The starting design is an antibody Fv that meets its target, the protein with UniProt accession B0R6T4, mainly through the three heavy-chain CDRs. All the structures and changes in binding described here are computed predictions rather than measurements.

Target: MARFGVDEAGKGPVLGSMFAAAVAGDPAAVPDGVADSKRLSADRRAELDDRVRASMRVGVAEVPVDRIDDPETDMNTLTVAAQADALGRVVADGMAGYVDAGDVNEQRFGRRVANRVAADVAVTAEHGADDEYDLVAAASIVAKVARDAHVDALAAAFDADIGSGYPSDSTTREFLAAYVREHGELPECARASWQTSRDALGAAEQSALDEF

Starting design: VH: EVQLVESGGGLVKPGGSLRLSCAASGQFFSYAWMSWVRQAPGKGLEWVGRIKSRYESETTDYAAPVQGRFTISRDDSKNTLYLQMNSLKTEDTAVYYCTTEYREESGYYFYYWGQGTLVTVSS VL: DVQMTQSPSSLSASVGDRVTITCRASQGISSALAWYQQRPGKAPNLLIYDASSLEEGVPSRFSGSGSGTDFTLTISTLQPEDFATYYCQQANSFPLTFGQGTKVEIK

This is the structural model for those sequences.
């Protein structure tokens, strides 16, 4: 019986897009090893991603910086939209499955995802669903691989080490600080509405003042 | 289910500082947008500011009267929200509530509320 | 900023009365309006969101209506526990703002 799993990657970084992935098919067809996905190297995730795409239906949705910076929305709402978009690419009426809950209230999150999917589907949202359900774990791998490729493309485009793109990554913060110092503005890949971006702009202004 | 308990209120002189805390019980505090809302004695409700989740870099926004004087922070490992209040004015006298801010179909609403903590700014 | 004006500022009523409170926004807010109840000495509680949707656990005697700029909270049959102050809140745009409140007192 065909089922689905949905997850996202890149919700918290200050650089680049968020991605959601949906994986649909027979749960028995899920490649071995997806359950251990949290501790996999990037190369091992890419291998599993190839196998998932070979044996399952896969949908991916990207949420670019422009949408993330829209003051009329929030990341939890964008996560709902991205999961629903990804899911809508792979489901048909009557399918049921699990999504990784990206908001405080699991039942409310699941309702919001289901309401945005045109097909009549039964969505069960759970926190940590990627730890419990192989289809969600597979979706997590697909979303992470898409995010990894996106970050690699950004690093290449800037000809720079940009780190992981997360605020806690000192390489990412150093990249932001250096770019703002040199150009007087944020790089296009930065989520301008994030505090990390606001802090980078503020620190550059303060440093200019202090030098005089 | 989220329960919120404020603490740290008290009497302070104008120009002084005070730090409020809001302890959350329940799960998944890290997903929540958290707000401070205040109520002057005998008056209505006034939004003070908010802090977004770690998934939005804990981005803060403040109401104009407190901008530059108040700082909202959070510690998700302790399920705790903070309000640092500096350069306090008599106009800041109020009961301070912590609350959760959730999106519905049309906008953002305040679902869970603490019981409040009184801050009195007086000579 | 969107200013919210409630009417009346206070009223006296008896148990069993039908009570109507209005809220007007200084600009269109679609259906982005909430109603809160605050009992004396207590925190506010959300009653209604999206102008007309009842929060879980809120009695069906409460109803909300309106869109755009004019909104109404109705209590069909006032109960002893309903003596409180009621606030509307616009949820459409930053900063989020409240009406000045309507106090419902026992006659």
């Amino acid at each position: 019986m065909a089922r689905f799993g949905v997850d996202e990657a890149g919700k918290g970084p200050v650089l680049g897009s968020m991605f959601a992935a949906a994986v649909a098919g027979d749960p028995a067809a899920v490649p071995d090893g997806v359950a251990d996905s949290k501790r996999l190297s990037a190369d091992r995730r890419a291998e599993l991603d190839d196998r998932v795409r070979a044996s399952m239906r896969v949908g991916v949705a990207e949420v670019p910086v422009d949408r993330i910076d829209d003051p009329e929305t929030d990341m939890n709402t964008l996560t709902v939209a991205a999961q629903a978009d990804a899911l809508g690419r792979v489901v048909a009426d009557g399918m049921a499955g699990y999504v990784d809950a990206g908001d405080v209230n699991e039942q409310r999150f699941g309702r919001r995802v289901a309401n945005r999917v045109a097909a009549d589907v039964a969505v069960t949202a759970e926190h940590g669903a990627d730890d419990e359900y192989d289809l969600v774990a597979a979706a997590s791998i697909v979303a992470k691989v898409a995010r990894d490729a996106h970050v690699d493309a950004l690093a290449a485009a800037f000809d720079a080490d940009i780190g992981s793109g997360y605020p806690s990554d000192s390489t990412t913060r150093e990249f932001l600080a250096a770019y703002v110092r040199e150009h007087g503005e944020l790089p296009e890949c930065a989520r301008a509405s994030w505090q990390t971006s606001r802090d980078a702009l503020g620190a550059a202004e303060q440093s200019a003042l202090d030098e005089f | 289910e989220v329960q919120l308990v404020e603490s740290g209120g008290g009497l302070v002189k104008p120009g002084g500082s005070l730090r409020l805390s809001c302890a959350a019980s329940g799960q998944f505090f890290s997903y929540a947008w958290m707000s401070w809302v205040r109520q002057a004695p005998g008056k209505g409700l006034e939004w003070v500011g908010r802090i977004k989740s770690r998934y939005e870099s804990e981005t803060t926004d403040y109401a104009a009267p407190v901008q530059g004087r108040f700082t909202i922070s959070r510690d998700d490992s302790k399920n705790t929200l903070y309000l640092q209040m500096n350069s306090l004015k008599t106009e800041d006298t109020a009961v301070y509530y912590c609350t959760t801010e959730y999106r519905e179909e049309s906008g953002y609403y305040f679902y869970y509320w603490g019981q409040g903590t009184l801050v009195t700014v007086s000579s | 900023d969107v200013q919210m004006t409630q009417s009346p500022s206070s009223l006296s009523a008896s148990v069993g009365d039908r009570v109507t409170i209005t809220c007007r926004a200084s600009q269109g807010i679609s259906s982005a309006l909430a109603w809160y109840q605050q009992r004396p000495g207590k925190a506010p509680n959300l009653l209604i969101y999206d102008a007309s949707s009842l929060e879980e656990g809120v009695p069906s005697r409460f109803s909300g209506s309106g869109s755009g700029t004019d909104f109404t909270l109705t209590i069909s049959t006032l109960q002893p526990e309903d003596f409180a102050t009621y606030y509307c809140q616009q949820a459409n745009s930053f900063p989020l703002t409240f009406g000045q409140g309507t106090k419902v007192e026992i006659k």

Binder residues carry H: or L: for the heavy or light chain and are numbered sequentially along each. Target residues have no prefix.

In CDR-H1, H:Y31 lies against the G102 to V104 loop and H127, while H:W33 rests on D74. CDR-H2 spans K11, M75 and W194, with framework H:D61 pairing with R198. CDR-H3 runs from the E72 to D74 loop across to V104 and the helix bearing R108.

The first variant combines H:E56N and H:R103Q. The CDR-H2 glutamate sits close to the like-charged D74, touches M75 and W194, and hydrogen-bonds to the M75 backbone. The CDR-H3 arginine bonds to the E72 backbone and, through its own backbone, to R108. Relative to the start, the pair is predicted to bind far worse. No reliable pose emerges, so contacts cannot explain the loss, and neither mutation can be blamed alone.

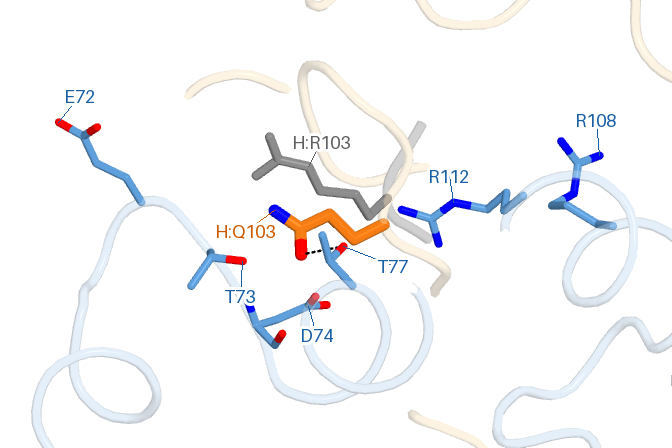
H:R103Q near E72, D74 and R108, with the old side chain gray, the new one orange and target residues blue. Dashes in these pictures mark polar contacts in a single prediction; the text goes by what most predictions agree on, which may be fewer bonds.

Next come H:A32V and H:S57M. The CDR-H1 alanine only grazes V104, whereas the CDR-H2 serine lies against W194 and Q195 and hydrogen-bonds to T196. The computed outcome is a large loss of binding, and the start remains the current lead. Again the pose is uncertain. Both side chains grow, so crowding at either site is plausible.

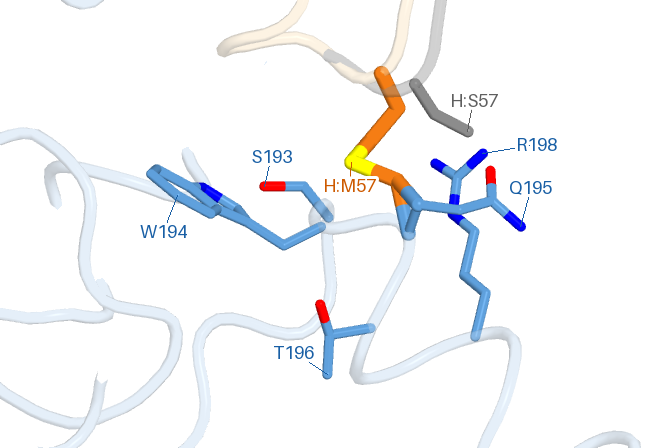
H:S57M beside W194, Q195 and T196, with the old binder superimposed on the new pose.

H:E56D with H:Y102W shortens the acid beside D74 and M75 and enlarges the CDR-H3 ring that rests on V104. The double change is predicted to help binding, and this variant becomes the current lead. The aspartate keeps the M75 backbone bond, while the tryptophan reaches N105 and R108 as well as V104. The broader ring may bury more surface, or the shorter acid may fit better, but their effects cannot be separated.

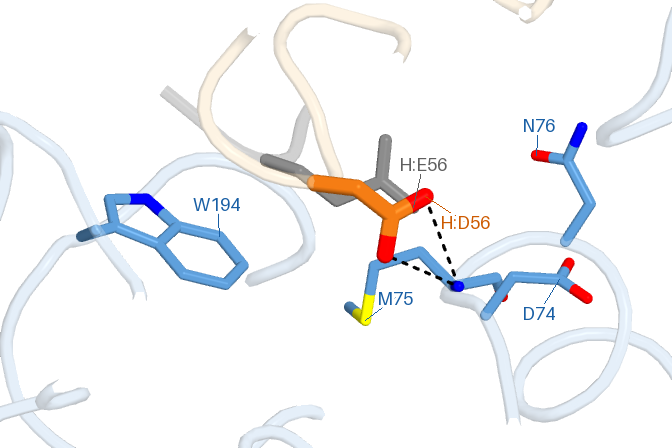
H:E56D beside D74, M75, N76 and W194.

H:Y111F removes the hydroxyl from a CDR-H3 tyrosine that just brushes R108. In the model, the variant behaves like the current lead and is not kept. The phenylalanine settles against R108 and hydrogen bonds shift elsewhere, apparently without net benefit. The hydroxyl seems to contribute little.

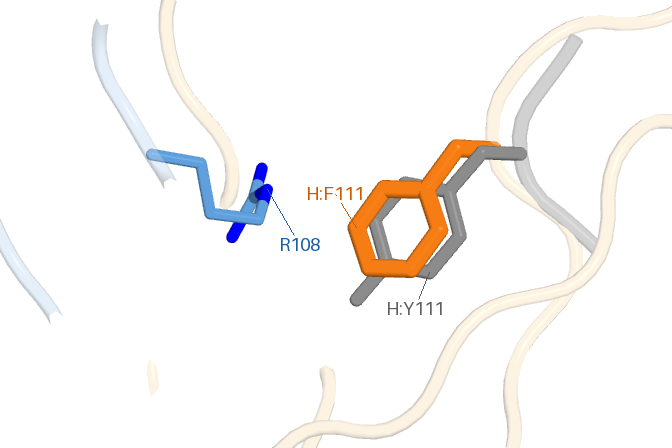
H:Y111F next to R108.

H:D56Q with H:W102Y replaces the aspartate bonded to the M75 backbone and the tryptophan spanning V104, N105 and R108. Relative to the current lead, this is expected to bind far worse, and it yields no trustworthy pose. Since the tyrosine is back, the variant differs from the start only by an amide in place of the acid at H:56, which suggests that the charge matters there.

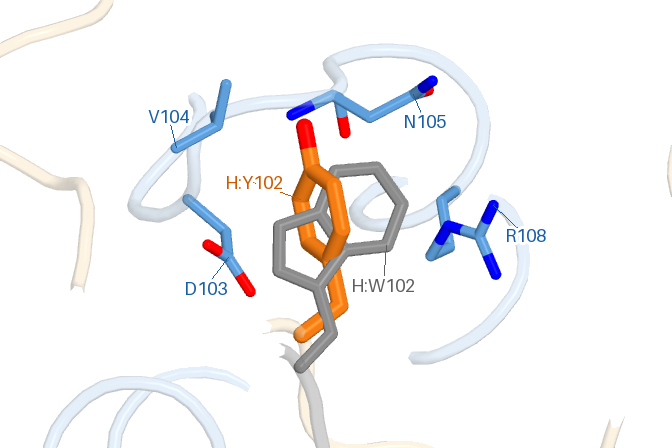
H:W102Y beside V104, N105 and R108.

H:Q27H changes a CDR-H1 glutamine that leans on the target's H127. The predicted outcome is no real change in binding, so the glutamine stays. The new histidine finds no lasting contact, but H:F28 moves against H127 and may compensate.

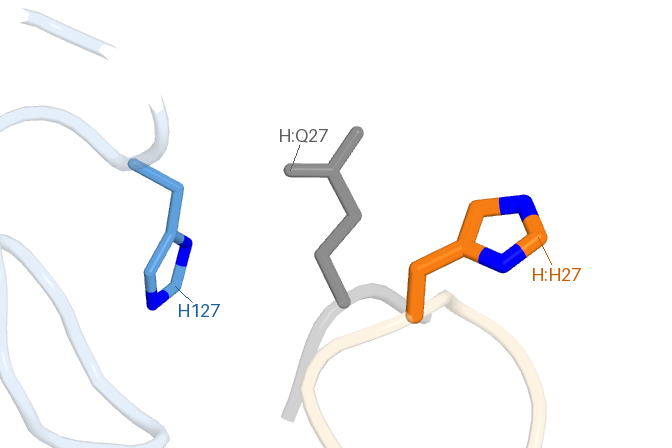
H:Q27H near the target's H127.

H:Y111D puts an acid in place of the tyrosine at the edge of R108. The change greatly helps modelled binding and is carried forward. The aspartate forms a salt bridge with R108, and H:R103 gains one with D74, although H:W102 loses touch with V104 and N105. Given that phenylalanine makes no difference here, R108 seems better served by an opposite charge than by a ring at this position.

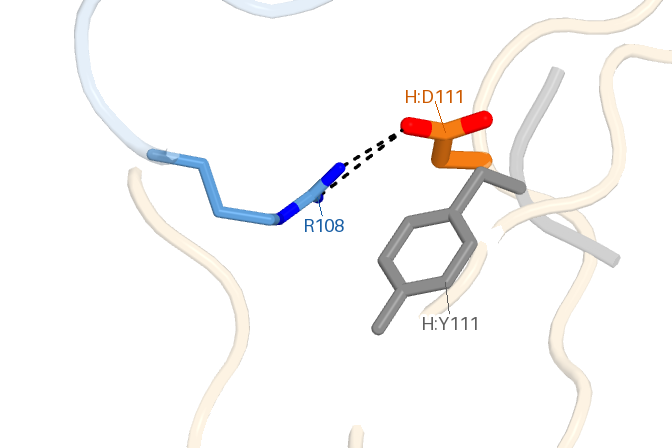
H:Y111D next to R108.

H:R103K swaps the arginine that now pairs with D74 and bonds to the E72 and T73 backbones. The variant is computed to be equivalent to the current lead, which stands. Lysine retains only the E72 bond, while L:Y49 picks up one to R111. Either the arginine's other contacts are worth little, or gains elsewhere offset them.

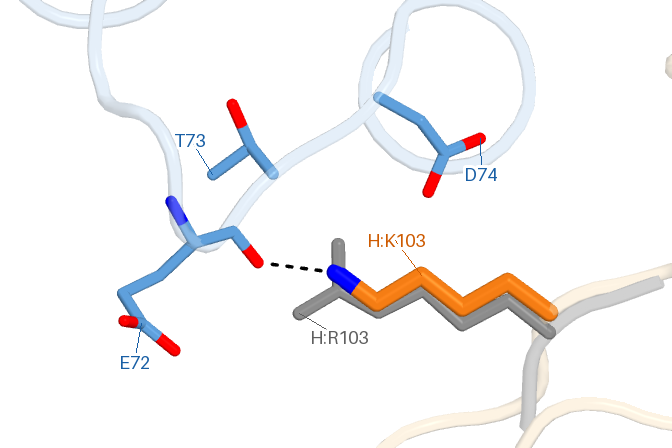
H:R103K beside E72, T73 and D74.

H:Y31S removes the ring that lies on G102, D103 and H127 and bonds through its hydroxyl to the A101 backbone. The variant is predicted to bind better than the current lead and replaces it. Serine keeps the main-chain bond to N76, while H:V2 meets V104, H:Y55 meets W194 and H:E104 meets R112. Perhaps the smaller residue lets the surrounding surface settle more closely.

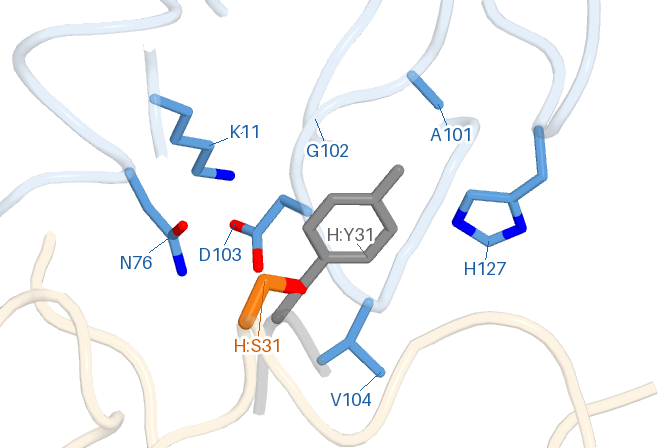
H:Y31S among N76, G102, D103 and H127.

H:S57T adds a methyl group to a serine that by now bonds to the S193 backbone. The modelled outcome is essentially unchanged binding, and serine is retained. Threonine trades the hydrogen bond for packing against S193, apparently an even exchange.

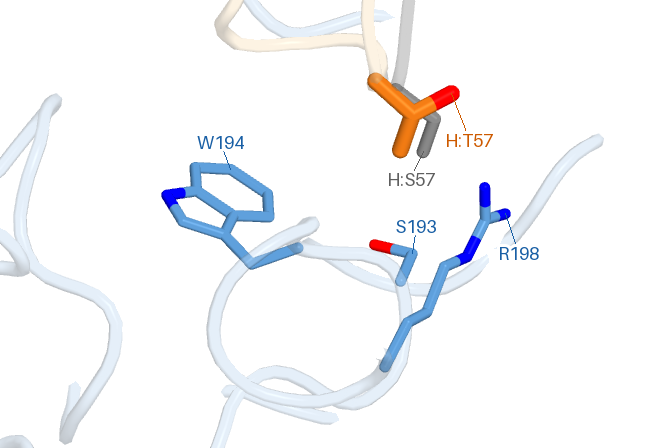
H:S57T near S193, W194 and R198.

L:E56N alters a CDR-L2 glutamate that has no persistent contact with the target. The change helps predicted binding slightly and joins the current lead. Asparagine hydrogen-bonds to Q107, on the same helix as R108, and H:F28 gains contact with G102, D103 and H127. The added polar contact could account for a gain this small.

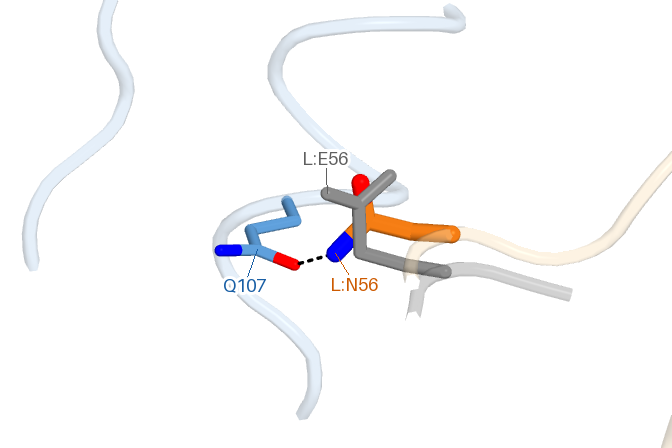
L:E56N next to Q107.

H:D56N neutralizes the aspartate that sits against D74 and bonds to the M75 backbone. In the prediction, this variant behaves as a severely compromised binder and is dropped. Asparagine scarcely reaches either residue, and H:F28 loses its recent contacts. One might expect relief from separating two negative charges, but the backbone bond appears to matter more. A carboxylate is a stronger acceptor for a backbone NH than an amide is, which would fit the poor showing of every variant with an amide here.

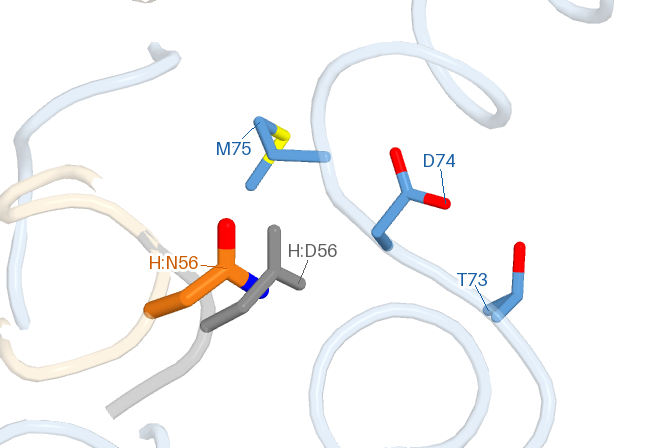
H:D56N beside T73, D74 and M75.

H:F28S takes away a CDR-H1 ring that covers A101 through V104 and H127. Relative to the current lead, it is expected to bind about the same, so phenylalanine stays. Serine touches only V104. The contacts do not explain why losing so much packing costs so little.

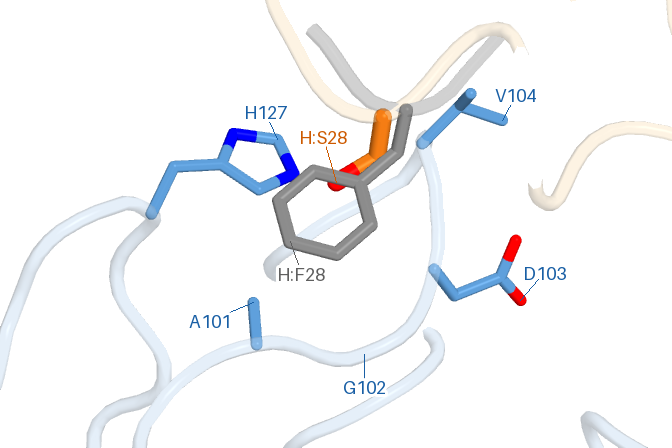
H:F28S beside the A101 to V104 loop and H127.

H:Q27M makes the glutamine against H127 hydrophobic. The computed outcome is a loss of binding, and the mutation is not kept. Methionine lies on V104 instead, while H:V2 loses that contact and H:F28 leaves G102 and D103. Since histidine also gives up H127 without penalty, disturbance of these neighbors is the likelier cause.

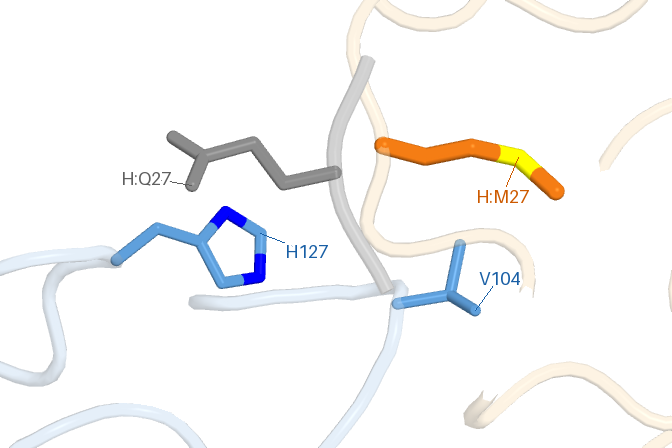
H:Q27M near V104 and H127.

The best design overall carries H:Y31S, H:E56D, H:Y102W, H:Y111D and L:E56N. It has a confidently modelled interface and is predicted to bind far better than the start.

Final design: VH: EVQLVESGGGLVKPGGSLRLSCAASGQFFSSAWMSWVRQAPGKGLEWVGRIKSRYDSETTDYAAPVQGRFTISRDDSKNTLYLQMNSLKTEDTAVYYCTTEWREESGYYFDYWGQGTLVTVSS VL: DVQMTQSPSSLSASVGDRVTITCRASQGISSALAWYQQRPGKAPNLLIYDASSLENGVPSRFSGSGSGTDFTLTISTLQPEDFATYYCQQANSFPLTFGQGTKVEIK

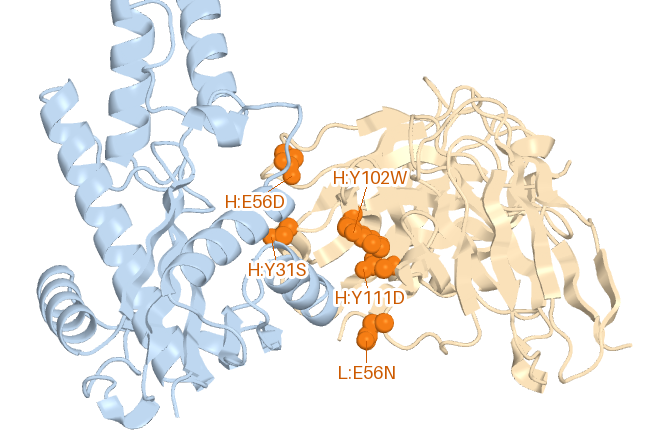
The final complex, with the target pale blue, the binder pale orange and side chains that differ from the start as orange spheres.

For this target, the predictions most clearly favor two acids: a carboxylate at H:56 to engage the M75 backbone, despite nearby D74, and aspartate at H:111 to pair with R108. Along the R108 helix, the preferred design also places H:W102 against R108, pairs H:E104 with R111 and offers Q107 a neutral amide at L:56, though only the last of these is tested alone. A small polar residue is favored over tyrosine at H:31. There is latitude for arginine or lysine at H:103, serine or threonine at H:57, and phenylalanine or serine at H:28. The predictions argue against an amide at H:56, methionine at H:27, and enlarging H:32 and H:57 together to valine and methionine.